Nanobody edits against a TonB C-terminal domain, trial by trial

The target is the TonB C-terminal domain-containing protein, from a family that helps pass energy to transporters in the bacterial outer membrane. The binder is a nanobody, a single antibody domain that grips with three loops, CDR1, CDR2 and CDR3. Nothing here has been measured: the structures and the effects of every edit are computed predictions.

Target sequence: MHLIDRIQPNYPPIARAVGVQGQVILRAIISRQGTIANLQVVSGHPMLVKAAVDAVKQWRYRPYVLNGQPVEVETQITVNFLLSGG
Starting nanobody: QVQLQESGGGLVQPGGSLRLSCAASGSTSGFLLMGWYRQPPGKQREWVATIYSNGRIFYADSVKGRFAISRDNAKNTVYLQMNDLKPEDTAVYYCNALDMDELSWGQGTQVTVSS

Structure prediction before any mutation:
């Protein structure tokens, strides 16, 4: 599956102020149209999750086609939050 | 649309316990997480505890072992059991809940731990 449109997350100011970094891992259902249909949080620091969700819900993928028909697919998405020097 | 109502705050002596509740209302379903933050006097709001829709729980180091978060998905309610309370736990406690669209906050409930 190929990501067509990727929106970068905004680093949450509170998380930056206290030095919170890391990965947010989401499980998504990619719709027949290539949009995000469902999200679940697999892991990630709570201060980072909203920023990751806000970005990922806007992402677009190339629809997956099976036997000439677009189908829903499940994928895992990793969003990284890194501070300068971290 | 989503509204959160905290309750259970109050005045307690050091070593005491309180149980906070936060009921979500509105037509929202599928909260990705619910949790608690607190704002001590003169300080910034700080994260306390979070429970994810898959049941995974995270705590701030300062409350780990003393606080327990839980949720009742049927009632869209999150709870914070606070044990062995200390003066530094004095704060306004806010619940929050995140769905696909936005993060919603309650109005806050005061917890005061004083001898």
């Amino acid at each position: 599956m190929h990501l067509i449109d990727r929106i970068q997350p905004n680093y949450p100011p509170i998380a930056r102020a206290v030095g919170v970094q890391g990965q947010v891992i989401l499980r998504a259902i990619i719709s027949r149209q290539g949009t995000i249909a469902n999200l679940q949080v697999v892991s990630g620091h709570p201060m980072l999750v909203k920023a990751a969700v806000d970005a990922v819900k806007q992402w677009r993928y190339r629809p997956y086609v099976l036997n000439g028909q677009p189908v829903e697919v499940e994928t895992q998405i990793t969003v990284n939050f890194l501070l300068s020097g971290g | 649309q989503v509204q959160l109502q905290e309750s259970g705050g109050g005045l307690v002596q050091p070593g005491g316990s309180l149980r906070l509740s936060c009921a979500a209302s509105g037509s929202t379903s599928g909260f990705l997480l619910m949790g608690w933050y607190r704002q001590p006097p003169g300080k910034q709001r700080e994260w306390v505890a979070t429970i994810y829709s898959n049941g995974r729980i995270f705590y701030a180091d300062s409350v780990k072992g003393r606080f327990a978060i839980s949720r009742d998905n049927a009632k869209n309610t999150v709870y914070l059991q606070m044990n062995d309370l200390k003066p530094e736990d004095t704060a306004v406690y806010y619940c929050n809940a995140l769905d696909m669209d936005e993060l919603s906050w309650g109005q806050g409930t005061q917890v005061t731990v004083s001898s």

Residues are numbered sequentially along each chain shown. How does the starting design sit? It covers a target helix (P46 to K57) and the neighboring strand (N38 to S43), with the G44-H45 loop between them. From CDR1, L32 meets the target's V53 and L33 meets V49. From CDR2, Y52 touches V41 and V49 and hydrogen-bonds to the backbone of G44, while F58 and T50 rest on P46, as does framework W47. R56 hydrogen-bonds to the backbone of V42. From CDR3, L98 and L103 lie against K50, and the backbones of M100 and D101 hydrogen-bond to K57. This design is the first parent sequence.

1. What happens when a greasy CDR1 side chain becomes small and polar? The edit is L33T. In the parent sequence, L33 presses against the target's V49.
Result: the edited design is about as good a predicted binder as its parent, which stays in place. T33 makes only slight contact with V49, and Y52 shifts from V49 toward S43. The contacts don't show why this costs so little.

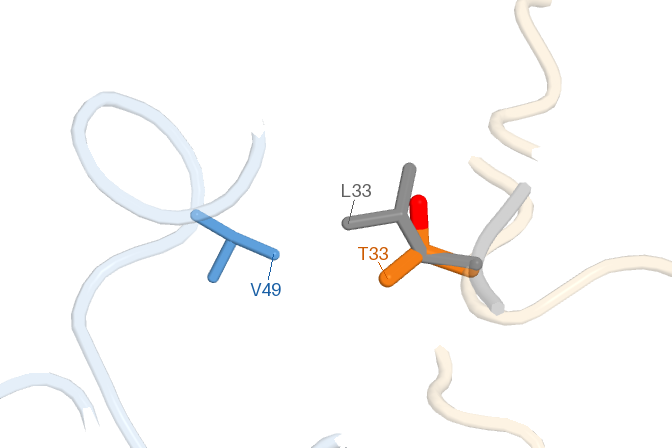
Close-up of L33T beside the target's V49, with the old side chain gray, the new one orange and the target blue. Throughout, dashed lines are the polar contacts of just the one model drawn; the description keeps to bonds found in a majority of the models.

2. Can two contact residues change together? The edits are Y52N in CDR2 and L98F in CDR3. Y52 touches V41 and V49 and hydrogen-bonds to the backbone of G44; L98 lies on V49 and K50.
Result: the double edit is a poorer predicted binder, and neither change is kept. The model finds no reliable placement for N52 or F98, so new contacts can't be read. N52 lacks the aromatic ring of Y52, which may matter, but the pair can't be separated.

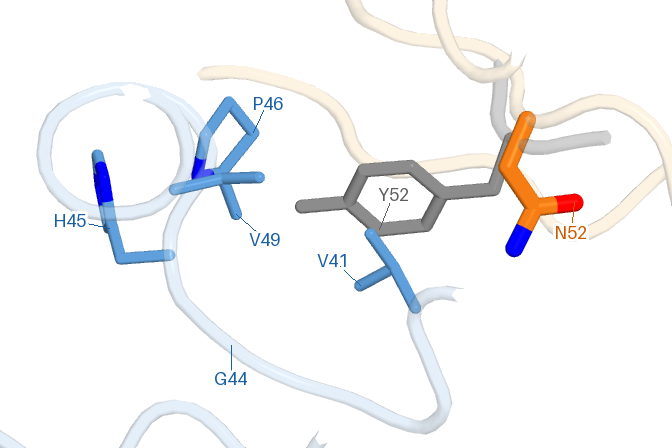
Close-up of Y52N laid onto the earlier pose, near the target's V41, G44, H45, P46 and V49.

3. Would a negative charge suit the spot where CDR1 meets V53? The edit is L32E, and L32 makes a purely greasy contact with that valine.
Result: L32E is a poorer predicted binder, so L32 stays. E32 has no dependable position in the model. A likely reason is that a charged side chain gains nothing from a valine and pays to leave water.

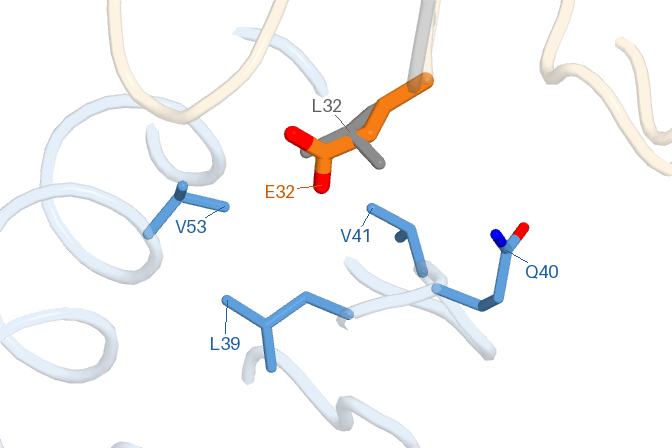
Close-up of L32E laid onto the earlier pose, near the target's L39, Q40, V41 and V53.

4. What can a single hydroxyl group do? The edit is F58Y in CDR2, where F58 rests its ring on P46.
Result: a far better predicted binder emerges, and F58Y joins the parent sequence. Y58 keeps its contact with P46, touches G44 and hydrogen-bonds to that glycine's backbone. The probable gain is this added polar bond, made without giving up the ring.

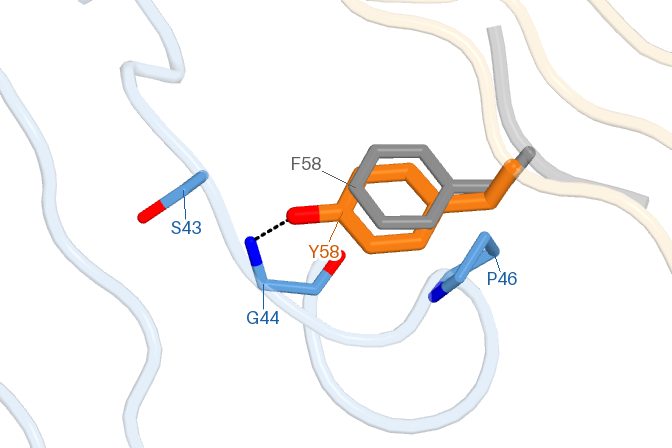
Close-up of F58Y beside the target's S43, G44 and P46.

5. Could a polar side chain replace the leucine at the center of CDR3's contact? The edit is L98Q. In this comparison L98 lies along K50.
Result: with glutamine, the design is a poorer predicted binder, and L98 remains. Q98 still touches K50, and M100 picks up I36 and A37, but S53 loses its hydrogen bond to Q40. Glutamine's polarity probably suits this partly greasy surface less well.

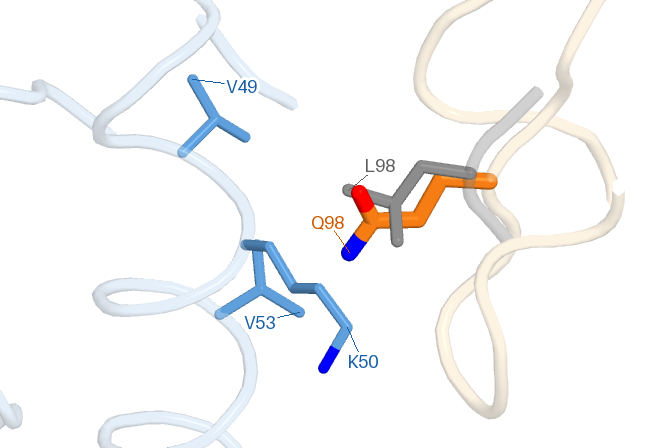
Close-up of L98Q near the target's V49, K50 and V53.

6. What should face a lysine? The edit is L103E, late in CDR3, where L103 lies against the target's K50.
Result: this is a better predicted binder, and E103 enters the parent sequence. The residue still touches K50, but now brings a negative charge to a positive one, and that attraction is the likely benefit.

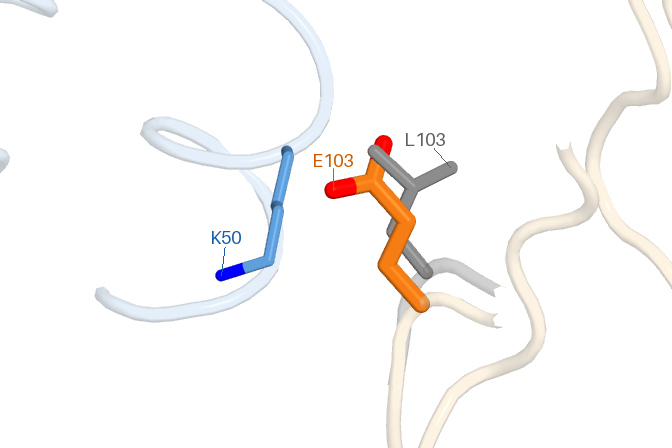
Close-up of L103E beside the target's K50.

7. Does position 52 need its hydroxyl? The edits are F31I in CDR1 and Y52F in CDR2. F31 has no steady contact with the target; Y52 touches V41 and V49 and hydrogen-bonds to the backbone of G44.
Result: together they give a better predicted binder, and both are carried forward. I31 still has no steady contact. F52 gives up the hydrogen bond but lies against V41, S43, P46 and V49. That broader greasy contact may help, though the credit can't be divided between the two edits.

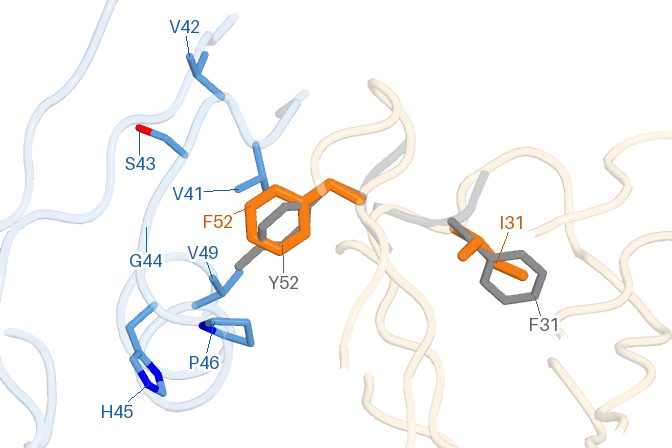
Close-up of Y52F and F31I near the target's V41, V42, S43, G44, H45, P46 and V49.

8. Does a CDR1 residue without a partner matter? The edit is M34T, and M34 makes no steady contact with the target.
Result: the change leaves predicted binding essentially level, so the parent sequence keeps M34. T34 makes no steady contact either, which fits a position with little direct role in the interface.

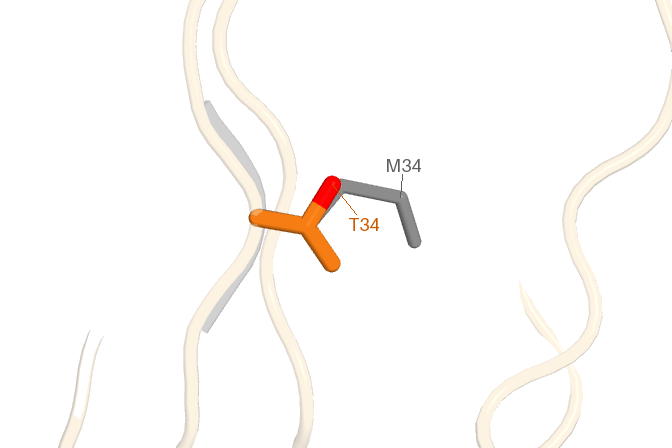
Close-up of M34T, with no target residue close enough to be drawn.

9. Is there room for a larger ring in CDR1 alongside a proline in CDR3? The edits are L32F and L98P. L32 now touches Q40, V41 and V53, and L98 touches V49 and K50.
Result: the pair makes a far poorer predicted binder, and both leucines stay. Neither new side chain is placed with confidence. Proline stiffens a backbone and may disturb the loop, but the two edits can't be told apart.

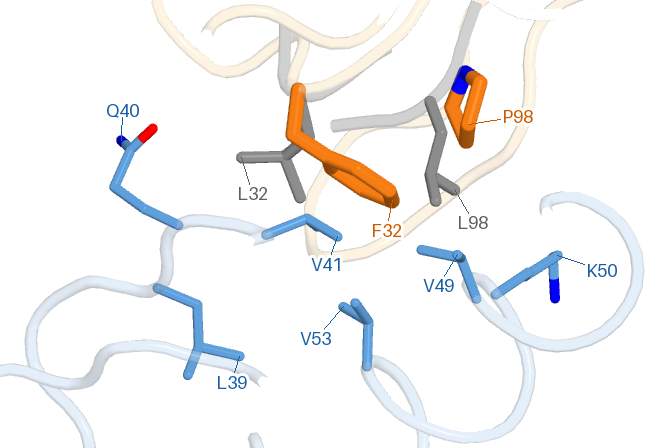
Close-up of L32F and L98P laid onto the earlier pose, near the target's L39, Q40, V41, V49, K50 and V53.

10. What if the side chain at 98 is simply removed? The edit is L98G, taking away the leucine that covers V49 and K50.
Result: L98G alone is a far poorer predicted binder, and it is dropped. The model offers no trustworthy position for G98. Glycine has no side chain to cover the valine or the lysine, which probably explains much of the loss.

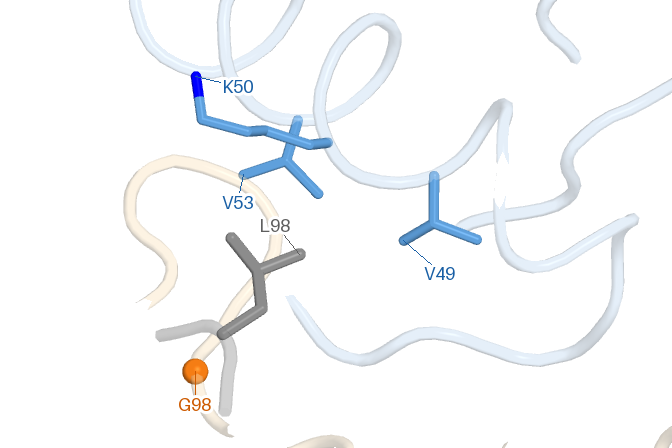
Close-up of L98G laid onto the earlier pose, near the target's V49, K50 and V53.

11. Are two positive side chains interchangeable? The edit is R56K in CDR2. R56 hydrogen-bonds to the backbone of V42 and lies against S43.
Result: the two designs are predicted to bind about equally well, and R56 stays. K56 keeps only light contact with V42 and S43. The arginine's contacts may therefore add little, at least while the positive charge is kept.

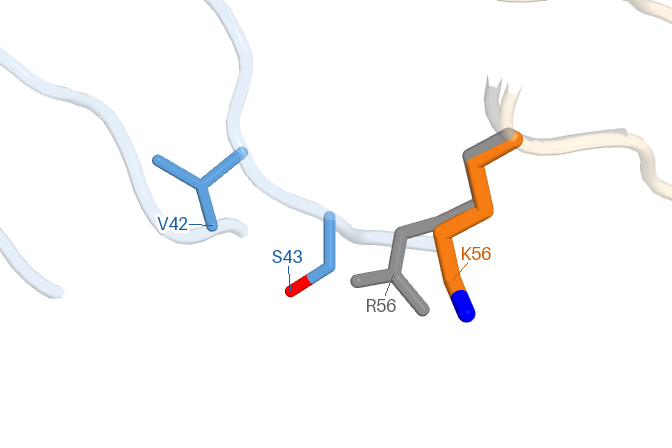
Close-up of R56K beside the target's V42 and S43.

12. Can asparagine become its charged cousin? The edit is N54D in CDR2, where the N54 side chain hydrogen-bonds to the backbone of V41 and V42.
Result: aspartate makes a poorer predicted binder, so N54 is retained. D54 only grazes V41. R56 now bonds to the backbone of V41 and M100 reaches A37, but L32 loses V53, and F52 and R56 both lose S43. The missing hydrogen bonds at 54 are the likeliest cost.

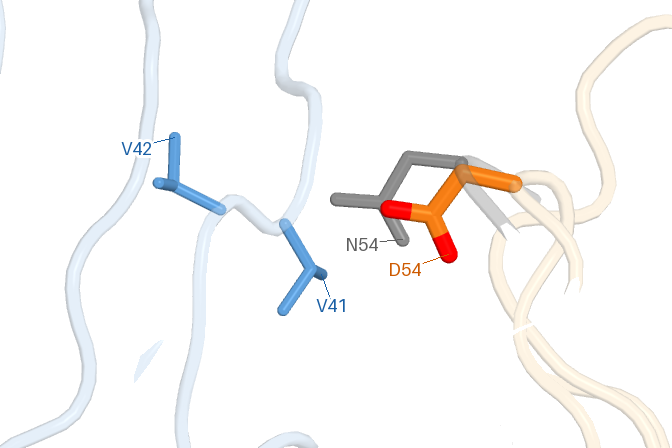
Close-up of N54D beside the target's V41 and V42.

13. Would a long, positive side chain do better at the same place? The edit is N54R, again replacing the asparagine bonded to the backbone of V41 and V42.
Result: once more the outcome is a poorer predicted binder, and N54 remains. R54 touches and hydrogen-bonds to Q40, but it lies near the target's R27, and F52 loses P46. Repulsion between like charges, along with the lost backbone bonds, is a reasonable explanation.

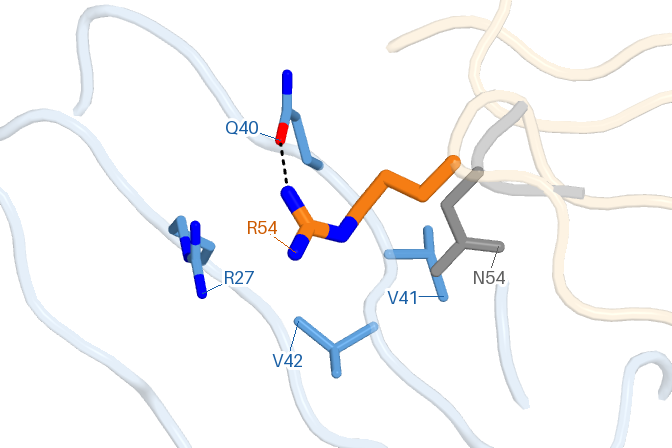
Close-up of N54R near the target's R27, Q40, V41 and V42.

14. Can a smaller polar residue stand in for the tyrosine at 58? The edit is Y58N. Y58 touches G44 and P46 and hydrogen-bonds to the backbone of G44.
Result: asparagine yields a far poorer predicted binder, and Y58 stays. N58 still touches P46 but loses G44 altogether, while F52 loses S43. Being polar is apparently not enough without the tyrosine's ring and reach.

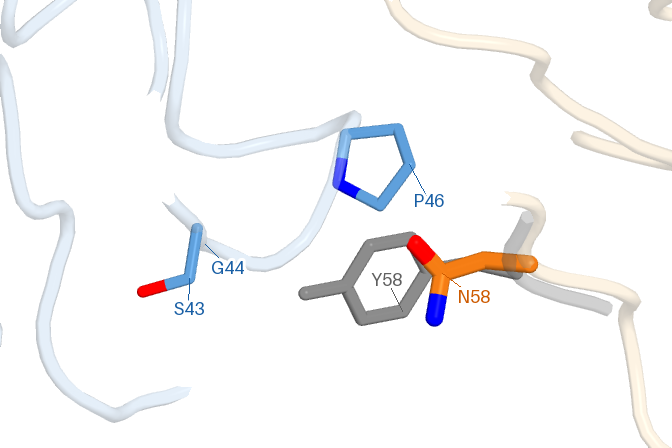
Close-up of Y58N beside the target's S43, G44 and P46.

15. Does the glutamate at 103 still matter now that its surroundings have changed? The edit is E103L, which restores the starting residue opposite K50.
Result: going back to leucine gives a poorer predicted binder, and E103 is kept. L103 still touches K50, so contact alone doesn't account for the difference; the lost charge attraction probably does.

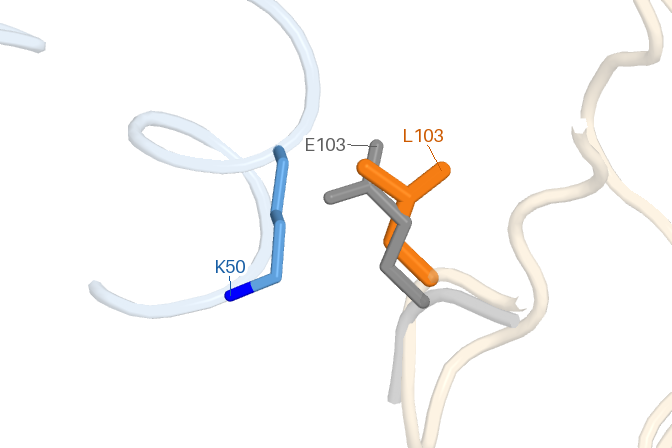
Close-up of E103L beside the target's K50.

16. How much does one carbon matter in CDR1? The edit is L33V, shortening the leucine that presses on V49.
Result: valine makes a far poorer predicted binder, and L33 is retained. V33 touches V41 instead of V49, and F52 loses P46. Since the threonine tried here earlier costs almost nothing, neither size nor greasiness explains the size of this drop.

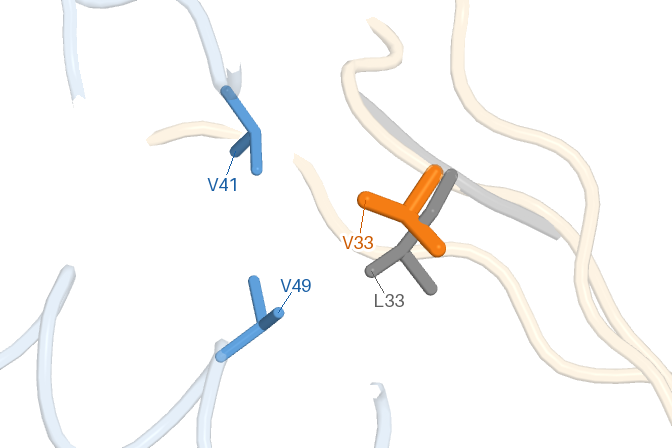
Close-up of L33V near the target's V41 and V49.

17. What if position 58 keeps a hydroxyl but loses the ring? The edit is Y58S, replacing the tyrosine that holds G44 and P46.
Result: serine, too, gives a far poorer predicted binder, and Y58 stays. S58 has no steady contact with the target; F52 loses S43 and V49, and R56 loses S43. Serine is probably too small to cover this surface.

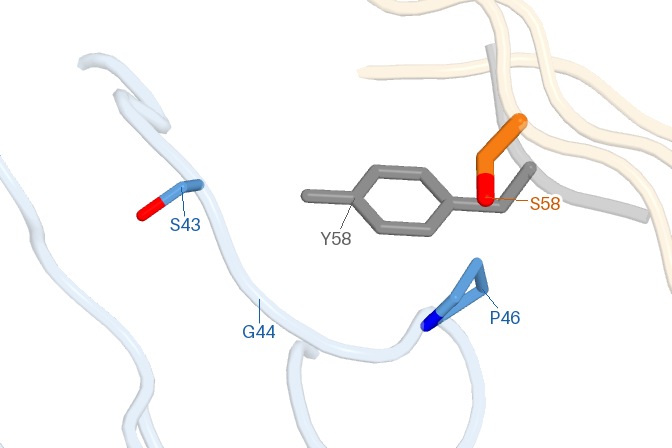
Close-up of Y58S beside the target's S43, G44 and P46.

18. Can two gentle substitutions pass together? The edits are S53T in CDR2 and L98M in CDR3. S53 hydrogen-bonds to Q40, and L98 touches V49 and K50.
Result: the pair is a far poorer predicted binder, and neither edit is adopted. Yet T53 keeps its bond to Q40, and M98 touches V49, K50 and V53. The contacts don't explain the loss, nor show which edit causes it.

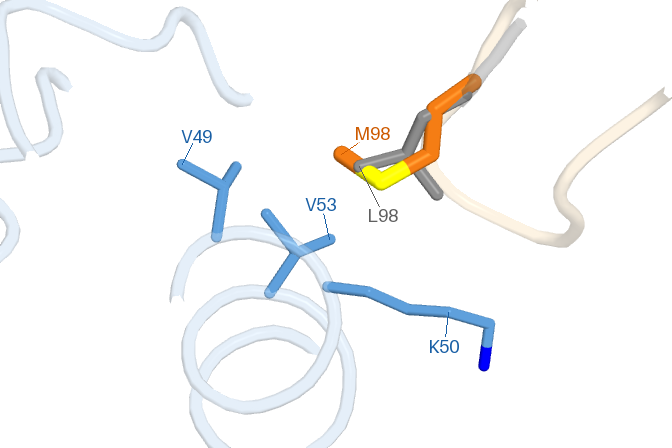
Close-up of L98M near the target's V49, K50 and V53.

The best design overall is therefore the parent sequence from trial 7, carrying F58Y, L103E and F31I/Y52F. It is a far better predicted binder than the starting design.

Final nanobody: QVQLQESGGGLVQPGGSLRLSCAASGSTSGILLMGWYRQPPGKQREWVATIFSNGRIYYADSVKGRFAISRDNAKNTVYLQMNDLKPEDTAVYYCNALDMDEESWGQGTQVTVSS

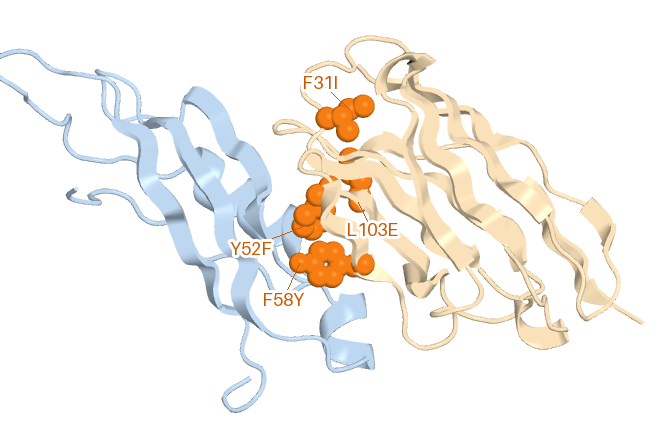
The whole final complex, with the target pale blue, the binder pale orange and the side chains that differ from the start shown as orange spheres.

What does this target want from a binder? The predictions favor a greasy center with a few well-placed polar groups around it. Position 58 gives the clearest lesson: tyrosine, with both ring and hydroxyl, suits P46 and the backbone of G44, while phenylalanine, asparagine and serine all fall well short. At 52, phenylalanine lies well across V41, S43, P46 and V49, though its benefit is seen only alongside F31I.

At 98, keep leucine against V49 and K50. Glutamine and glycine each lose on their own; phenylalanine, proline and methionine lose only in company, so their share is uncertain. At 32, leucine suits the greasy patch around V41 and V53, and glutamate does not. At 33, leucine is the safe choice, since threonine is tolerated and valine is not, for reasons that remain unclear.

At 54, keep the neutral asparagine, whose side chain bonds to the backbone of V41 and V42; both charged replacements do worse. At 103, place a negative charge opposite K50, a preference seen in both directions. Position 56 accepts arginine or lysine. W47 and T50 at P46, and the backbone bonds from M100 and D101 to K57, also belong to the interface, but no edit tests them.

Avoid, then, a charge against the valines, a positive side chain near R27, and the loss of bulk at 58 or 98.